Replacements in a nanobody against a TetR family regulator

The surface covered by the nanobody was a mostly helical patch on a TetR family transcriptional regulator from Bacteroidota, made up of the C-terminal helix, parts of neighboring helices and the adjoining loops. All structures and outcomes here were computed predictions, unverified by measurement.

Target sequence: MLSNVTFKVSQSACLKDPTESELGKRILSESINLLDEIGLEQFTFKKLALAMGSTEASVYRYFENKHKLLVYLVNWYWCWLQNRILITTYNHSSAFFKLETAIDLLASPIKQDDNFEFIDEKKLYNIIISEGAKVYLVKDVDAENNEGAFLAYKGLCSLISKLILNINPKYKHSHSLASTIIETCHNQIFFSEHLPRLTDVSEDDHESLKEFVLHLTASTIQ

Starting nanobody: QVQLVETGGGLVQAGGSLRLSCAASGNISGMVYLGWYRQAPGKQRELVAAIFKNGLTDYADSVQGRFTISRDNAKNAVYLQMNSLTPEDTAVYFCNAFGSSSGRSSGSGRYWGQGTQVTVSS

The predicted pose of the binder on its target:
């Protein structure tokens, strides 16, 4: 039995649900393409509108600014990942198996999900690796948190934290370890590509990353 | 390199018990965890039980309360006691070790046995 067929991203990040219209879906797909190509710093709604053959006004109907767009895309990833963990482990009840699966998904290249054809998950993954932390490393983070911008991230962290506690109910740092696992998987990939002296992980060596994170996690929770 | 050899499989009637043993050729005391997986025909390999270096255990819900994993570092072995067996427990059971064999290694590795067949008849 699958617990989720689809999911909704928090409305705090958008003015109108972009998944409910063809224009909104085009905004998401073209934003992912452009963000992957030029990065967040150079990204503007003017450049997006030009790439789409559309207007800035059309984009502003869905997103207040590029930060809110990034928050939406990052939240989509966190929701997707949480659902993939639940679906993949649905018939497997061991907490440790579920934790291994979560690490595997975090450390692996994303495969295209047919339910979301307008999302290029590979390009989105690249954006998560390079820009994802910028959703919460901002001055307005407390206000955005109060609006529910990080519910998906908190949900994923809570899922992993509960798996840790099911293995060791006396472990005192379950949320900290959960968020460390999530961030370390992505940071190690980034280091392997850009700052190789900060990691033992080789570029595109996802198996060594999985082994490192699993070793860290399993050694720490006991 | 650690080699793992499973013994104790066989045919048993429903409600019966079996004890699986896994003998290791290398030192397992430094391993992060040891485990038993099983694979039934046409099914994915699934974790049955894991035991961590400090003795914590984790079990699949389907075997909780019926199966017990244990380890004996002096004998360099890991065991699976399987009680109240049902036909759904029929599978090839694989021993698994994860982590450094010496405890000093910077890397980790996963080692598998060749498996032992368990068949539970109704």
């Amino acid at each position: 039995m699958l617990s989720n067929v689809t999911f909704k991203v928090s409305q705090s990040a958008c003015l109108k649900d972009p998944t409910e219209s063809e224009l909104g879906k085009r905004i998401l797909s073209e934003s992912i393409n452009l963000l992957d190509e030029i990065g967040l710093e150079q990204f503007t709604f003017k450049k997006l509108a030009l790439a789409m053959g559309s207007t800035e006004a059309s984009v502003y109907r869905y997103f207040e600014n590029k930060h809110k767009l990034l928050v939406y895309l990052v939240n989509w990833y966190w929701c997707w990942l949480q659902n993939r963990i639940l679906i993949t482990t649905y018939n497997h009840s061991s907490a440790f198996f579920k934790l291994e699966t979560a690490i595997d998904l975090l450390a692996s290249p994303i495969k295209q999900d047919d339910n979301f054809e307008f999302i290029d998950e590979k390009k989105l993954y690249n954006i998560i690796i390079s820009e994802g932390a910028k959703v919460y490393l901002v001055k307005d983070v407390d206000a955005e948190n109060n609006e529910g911008a990080f519910l998906a991230y908190k949900g994923l962290c809570s899922l992993i934290s509960k798996l840790i506690l099911n293995i060791n109910p006396k472990y005192k740092h379950s949320h900290s370890l959960a968020s460390t696992i999530i961030e370390t998987c992505h940071n190690q990939i980034f280091f392997s590509e850009h700052l190789p002296r900060l990691t033992d992980v080789s570029e595109d060596d996802h198996e060594s990353l999985k082994e490192f994170v699993l070793h860290l996690t399993a050694s720490t929770i006991q | 390199q650690v080699q793992l050899v499973e013994t104790g499989g066989g045919l048993v009637q429903a409600g019966g018990s079996l004890r699986l043993s896994c003998a290791a050729s290398g030192n397992i005391s430094g391993m992060v965890y040891l485990g038993w997986y099983r694979q039934a025909p046409g099914k994915q390999r699934e974790l049955v039980a894991a035991i961590f270096k400090n003795g914590l255990t984790d079990y699949a819900d389907s075997v909780q309360g019926r199966f017990t994993i244990s380890r004996d570092n002096a004998k360099n072995a890991v065991y699976l006691q399987m009680n109240s067996l049902t036909p759904e427990d029929t599978a090839v059971y694989f021993c698994n070790a994860f982590g450094s064999s010496s405890g000093r290694s910077s890397g980790s590795g996963r080692y598998w046995g060749q498996g032992t067949q368990v068949t539970v008849s109704s």

Numbering ran sequentially along each chain, without an antibody scheme. At the start, binder F52 lay against target F96, I167, A218, I221 and Q222, and binder D58 hydrogen-bonded to target S94 and the backbone just after it. Binder Y33, Y37 and R110 converged on target E100.

The first design carried N54S/F98L/S108A and was predicted to bind better than the starting nanobody. In CDR2, S54 kept the backbone hydrogen bond to target Q222. In CDR3, L98 covered target L214 and H215 as the phenylalanine had, while A108 settled against H215, which the serine had only grazed. Binder R110 gained contact with target E211, and binder Y33 lost its bond to target E100. CDR3 may have fitted the helix more closely, though no single replacement could be credited. This became the running best.

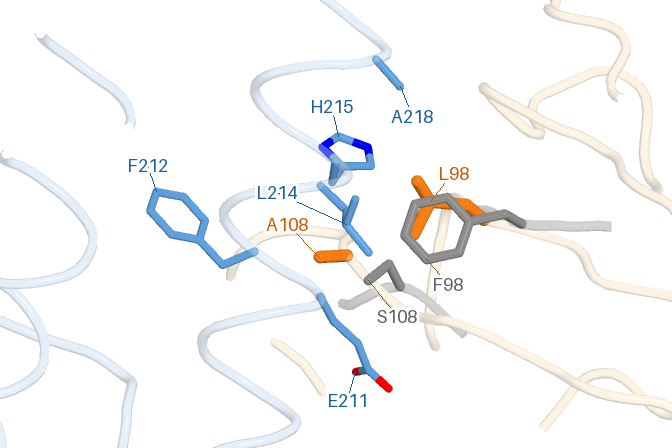
F98L/S108A beside target E211, L214 and H215, with old side chains gray, new ones orange and target residues blue. Only one of the repeated predictions is pictured each time, with dashes for its possible hydrogen bonds; the text goes by what most predictions agree on, which may be fewer bonds.

Next came Y33E/S54N/A108N, which badly hurt predicted binding. Binder Y33 had rested on target F96, S54 on target Q222 and A108 on target H215, but the variant could not be placed reliably. S54N only restored the starting residue. Repulsion between the new CDR1 glutamate and target E100 was one plausible cause, and a polar amide beside target H215 was another.

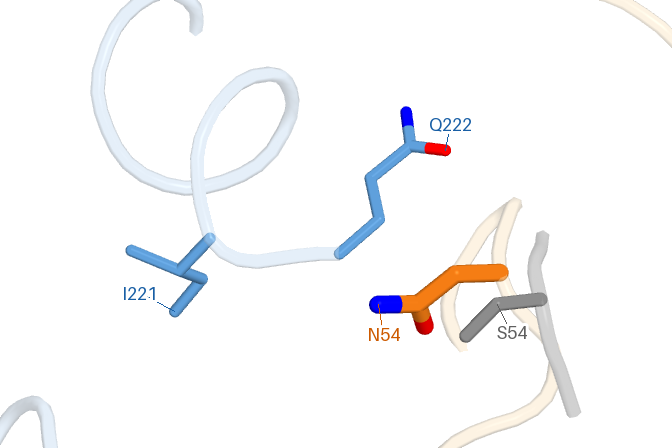
S54N beside target I221 and Q222.

With V32F/D58F/R110S in place, the running best remained by far the better predicted binder. No dependable complex emerged, so only the old contacts offered clues. Phenylalanine could have crowded the spot where binder V32 met target A218 and S219. It also lacked the carboxylate that suited binder D58 to target S94 and the backbone of A95 and F96, and serine could not reproduce the salt bridge from binder R110 to target E100.

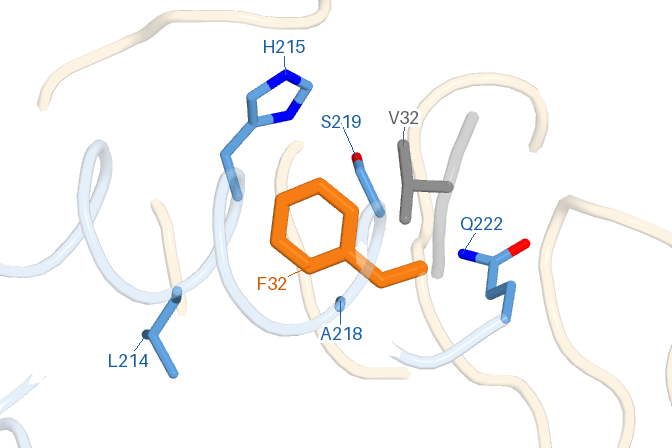
V32F beside target H215, A218, S219 and Q222.

A design carrying Y33D/F52L/S105M fell far below the running best in predicted binding. Its position on the target was uncertain. Leucine probably filled less of the hydrophobic space that binder F52 had occupied between target F96, I167 and A218, and position 33 again brought an acid near target E100. Binder S105 had made no lasting contact.

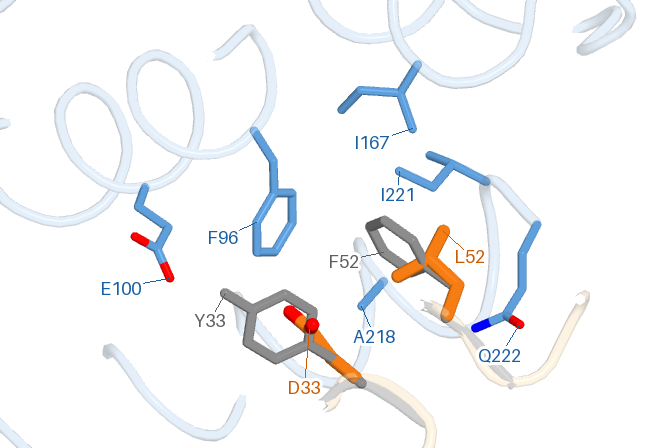
F52L/Y33D laid onto the earlier design's pose, near target F96, E100, I167 and A218.

The replacements V32I/D58N/A108S hurt predicted binding. Binder I32 kept the valine's contacts and added target H215. Binder N58 still bonded to target S94 and the F96 backbone but lost the A95 backbone, while binder S108 and L98 both came away from target H215. A carboxylate may suit the exposed backbone NH groups at the start of a helix better than a neutral amide does, although the looser CDR3 packing could also have explained the decline.

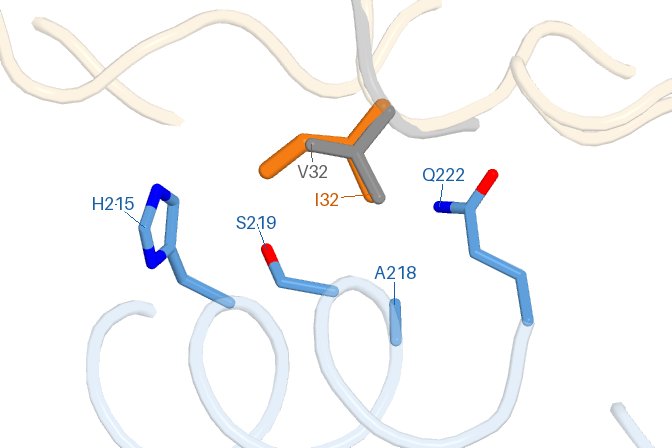
V32I beside target H215, A218 and S219.

When L56F/R104T/G107T went in, predicted binding dropped far below that of the running best. Binder L56 had lain against target N168 and Q222, whereas R104 and G107 in CDR3 had no consistent partners. The variant had no trustworthy placement. The ring may have been too bulky for that edge of the site, or losing glycine may have restricted the loop.

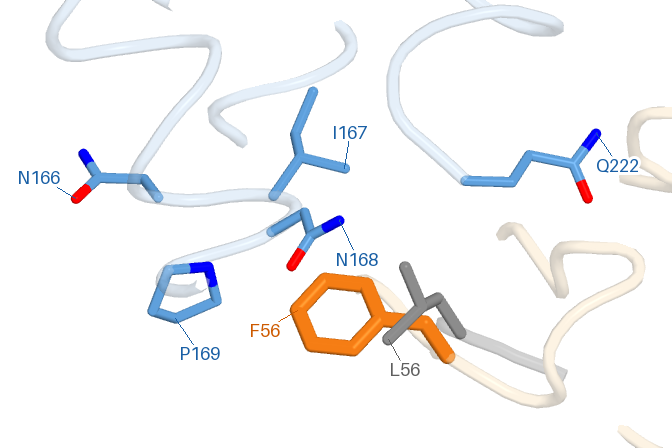
L56F beside target I167, N168, P169 and Q222.

The design with V32I/Y33Q/G109D roughly matched the running best in predicted binding. Binder I32 again reached target H215, and Q33 leaned on target F96 as the tyrosine had. Binder D109 found no stable partner, and L98 lost target L214 and H215, while binder Y37 and D58 gained packing around target A95 to F97. Gains and losses may have cancelled, and position 33 appeared not to need a ring. These replacements were not kept.

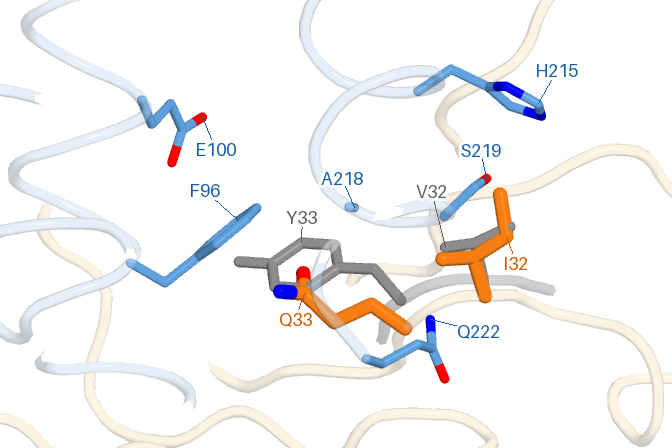
V32I/Y33Q near target F96, E100, H215 and A218.

G109V alone left predicted binding essentially unchanged. Like the glycine, the valine only brushed target E211, so its added hydrophobic bulk apparently had little to cover. Binder D58 picked up packing against target F96, but the running best stayed as it was.

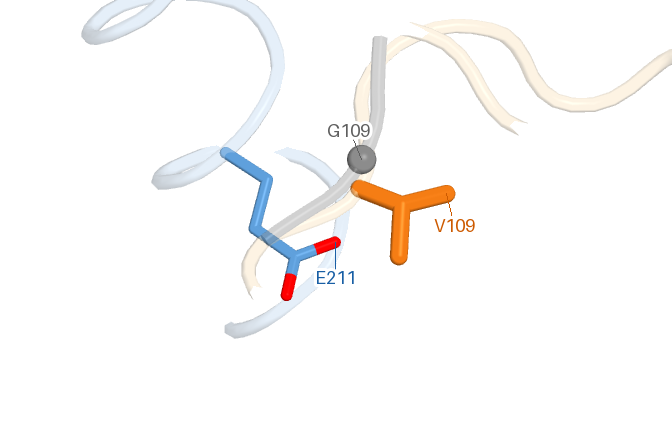
G109V beside target E211.

Once Y33A was made, the running best was outperformed in predicted binding. The tyrosine had touched target F96, whereas the alanine made no persistent contact, and binder D58 now packed against F96. Removing the ring may have relieved crowding. However, the same D58 contact had appeared in designs that brought no improvement, so the contacts did not fully explain the gain. Y33A was carried forward into the new running best.

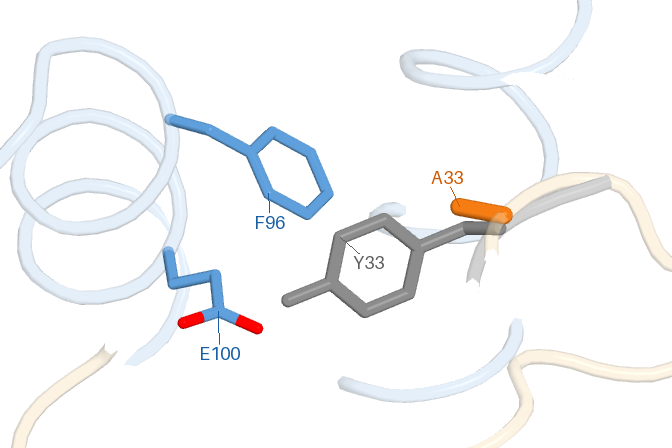
Y33A beside target F96 and E100.

A binder carrying L98V/A108L/R110T was predicted to underperform the new running best by a wide margin. Binder V98 still met target L214, and L108 gained target F212 and H215. Binder T110 kept contact with target E211 but lost the arginine's salt bridge to target E100. That charge pair was the likeliest cost, though it was not tested alone, and the added hydrophobic contact did not rescue the design.

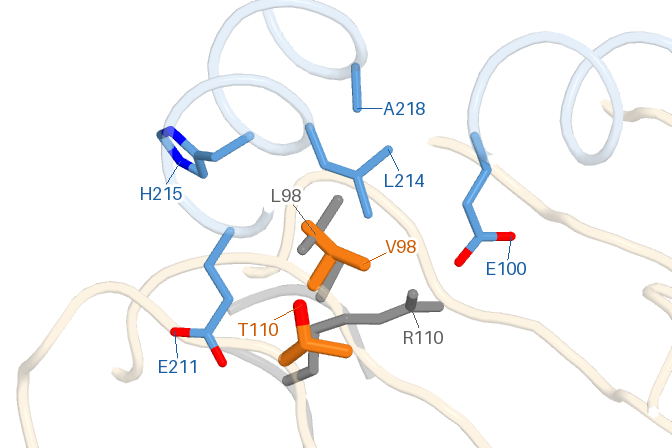
L98V/R110T near target E100, E211, L214 and H215.

Then came M31F/L34V/L98F, which sharply weakened predicted binding. Binder positions 31 and 34 had no regular target contact before or after. Binder F98 reached target H215 as well as L214, but binder Y37 lost its packing on target E100, and binder F52 lost target A218. Position 34 usually points into a nanobody's core, so altered support for the loops was a possible cause, as was the larger ring at 98.

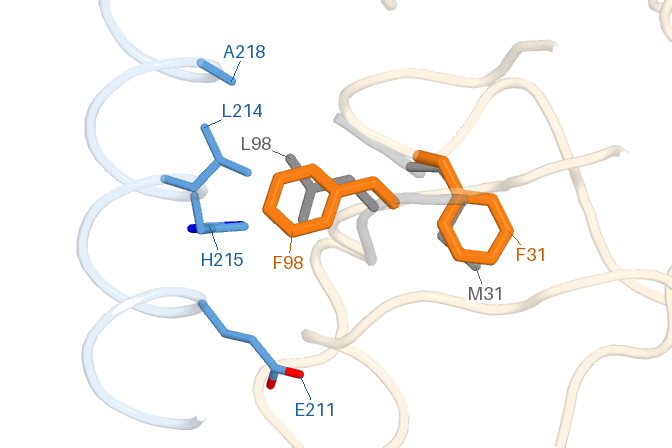
L98F/M31F with target E211, L214, H215 and A218.

With F52Y/K53N/R104Y introduced, the running best stayed far ahead in predicted binding. No reliable arrangement of the two proteins was found. Binder F52 had sat among target F96, I167 and A218, where a hydroxyl could be costly to bury. Binder K53 had bonded to target Q222 through backbone, and binder R104 had no steady partner, leaving their share in the loss unclear.

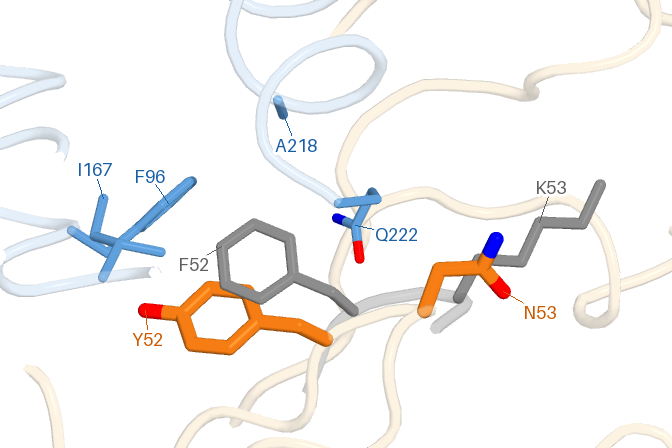
F52Y/K53N beside target F96, I167, A218 and Q222.

The design carrying A108Y came out about level with the running best in modelled binding. The alanine had only skimmed target E211, while the tyrosine spread across target E211, F212 and H215. Covering more of this helix brought no evident benefit, and the alanine was retained.

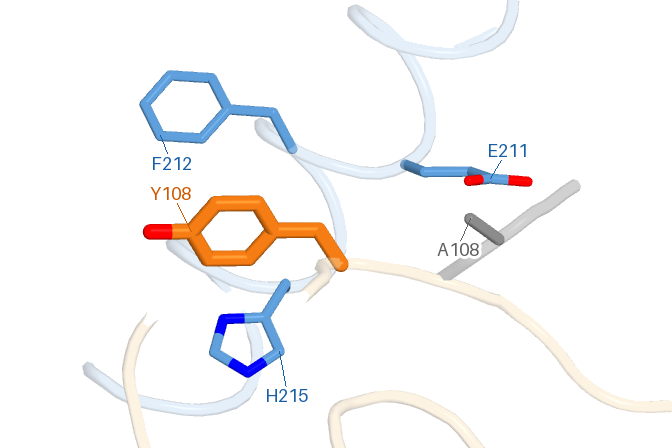
A108Y beside target E211, F212 and H215, with the old binder laid onto the new pose.

The combination V32T/S100I/G109V helped predicted binding. Binder T32, similar in shape to valine, kept the contacts with target H215, A218, S219 and Q222 and added a hydrogen bond to H215. Binder I100 packed against that same histidine, which the serine had scarcely reached. Binder V109 still only grazed target E211 and had been neutral alone, so the gain probably came from position 32, position 100 or both. All three replacements passed into the running best.

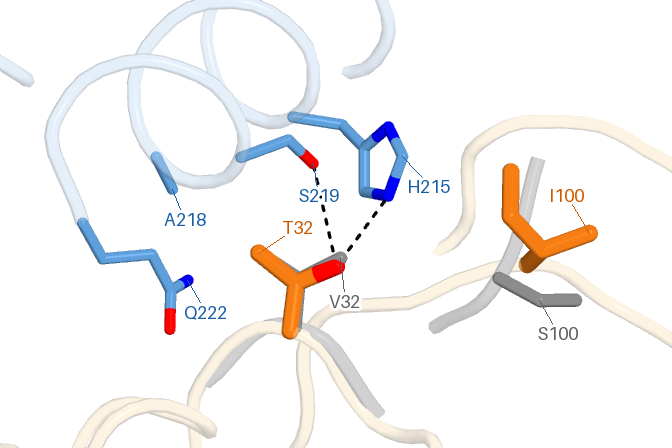
V32T/S100I beside target H215, A218 and S219.

When K53N/L56M/L98I was applied, the running best was much the stronger predicted binder. Binder K53 and L56 had engaged target Q222, with L56 also on target N168, and binder L98 had covered target L214 and H215. The variant gave no credible pose. Both leucine replacements preserved hydrophobicity, so shape may have mattered, but K53N had also appeared in an earlier steep loss. The contacts could not separate these possibilities.

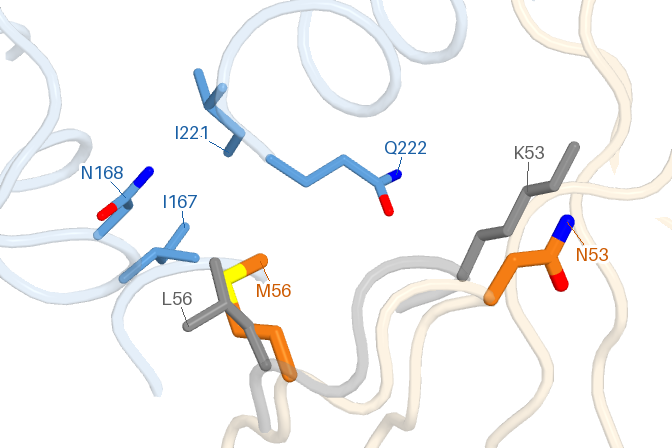
L56M/K53N laid onto the earlier design's pose, near target I167, N168 and Q222.

A design with L56F/D58E/R110Y was computed to bind far less well than the running best. Its placement was unresolved. Glutamate kept the charge of binder D58 but may have been too long for the hydrogen bonds to target S94, A95 and F96. Tyrosine at 110 could not form the salt bridge to target E100, and position 56 again carried a ring where leucine had fitted against target N168 and Q222.

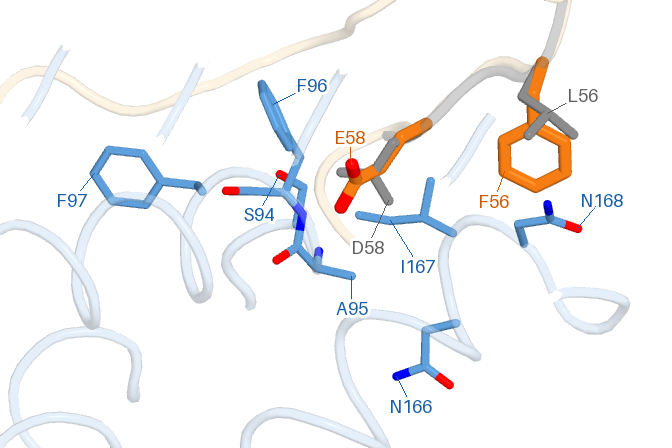
D58E/L56F laid onto the earlier design's pose, near target S94, A95, F96 and N168.

The best design overall carried V32T/Y33A/N54S/F98L/S100I/S108A/G109V. It was predicted to bind far better than the start, with a confidently modelled interface.

Final nanobody: QVQLVETGGGLVQAGGSLRLSCAASGNISGMTALGWYRQAPGKQRELVAAIFKSGLTDYADSVQGRFTISRDNAKNAVYLQMNSLTPEDTAVYFCNALGISSGRSSGAVRYWGQGTQVTVSS

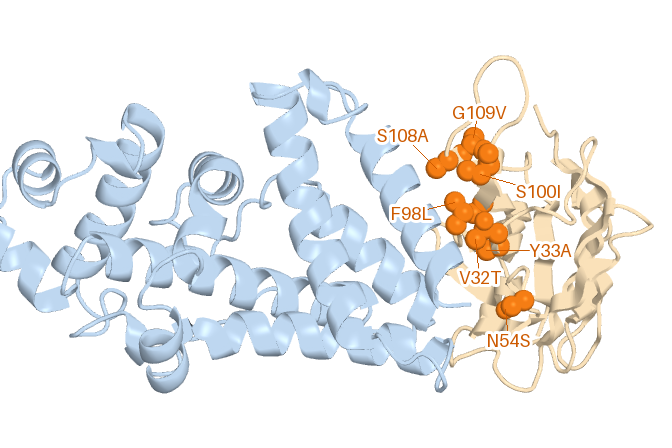
The whole final complex, with the target pale blue, the binder pale orange and side chains that differ from the start as orange spheres.

Taken together, the predictions favored a hydrophobic center bordered by well-placed polar groups. At the center, binder F52 met target F96, I167 and A218, while framework L47 covered target F96 and F97. Around it, they favored aspartate at binder 58 for target S94 and the following backbone, and arginine at 110 with tyrosine at 37 for target E100. Binder K53, S54 and L56 held the target's terminal Q222. Along the target's last helix, the preferred set was leucine at 98, isoleucine at 100 and a small hydrogen-bonding threonine at 32, all gathered around target H215. Alanine at 33 was the only improvement isolated by a single replacement, and extra bulk at 108 or 109 made little difference.

The predictions disfavored designs with an acid at binder 33, a ring at 32, 56 or 98, or a replacement of F52, K53, D58 or R110, even a conservative one. Those changes always came in groups, so each remained a suspected cause of weaker predicted binding and not a proven one.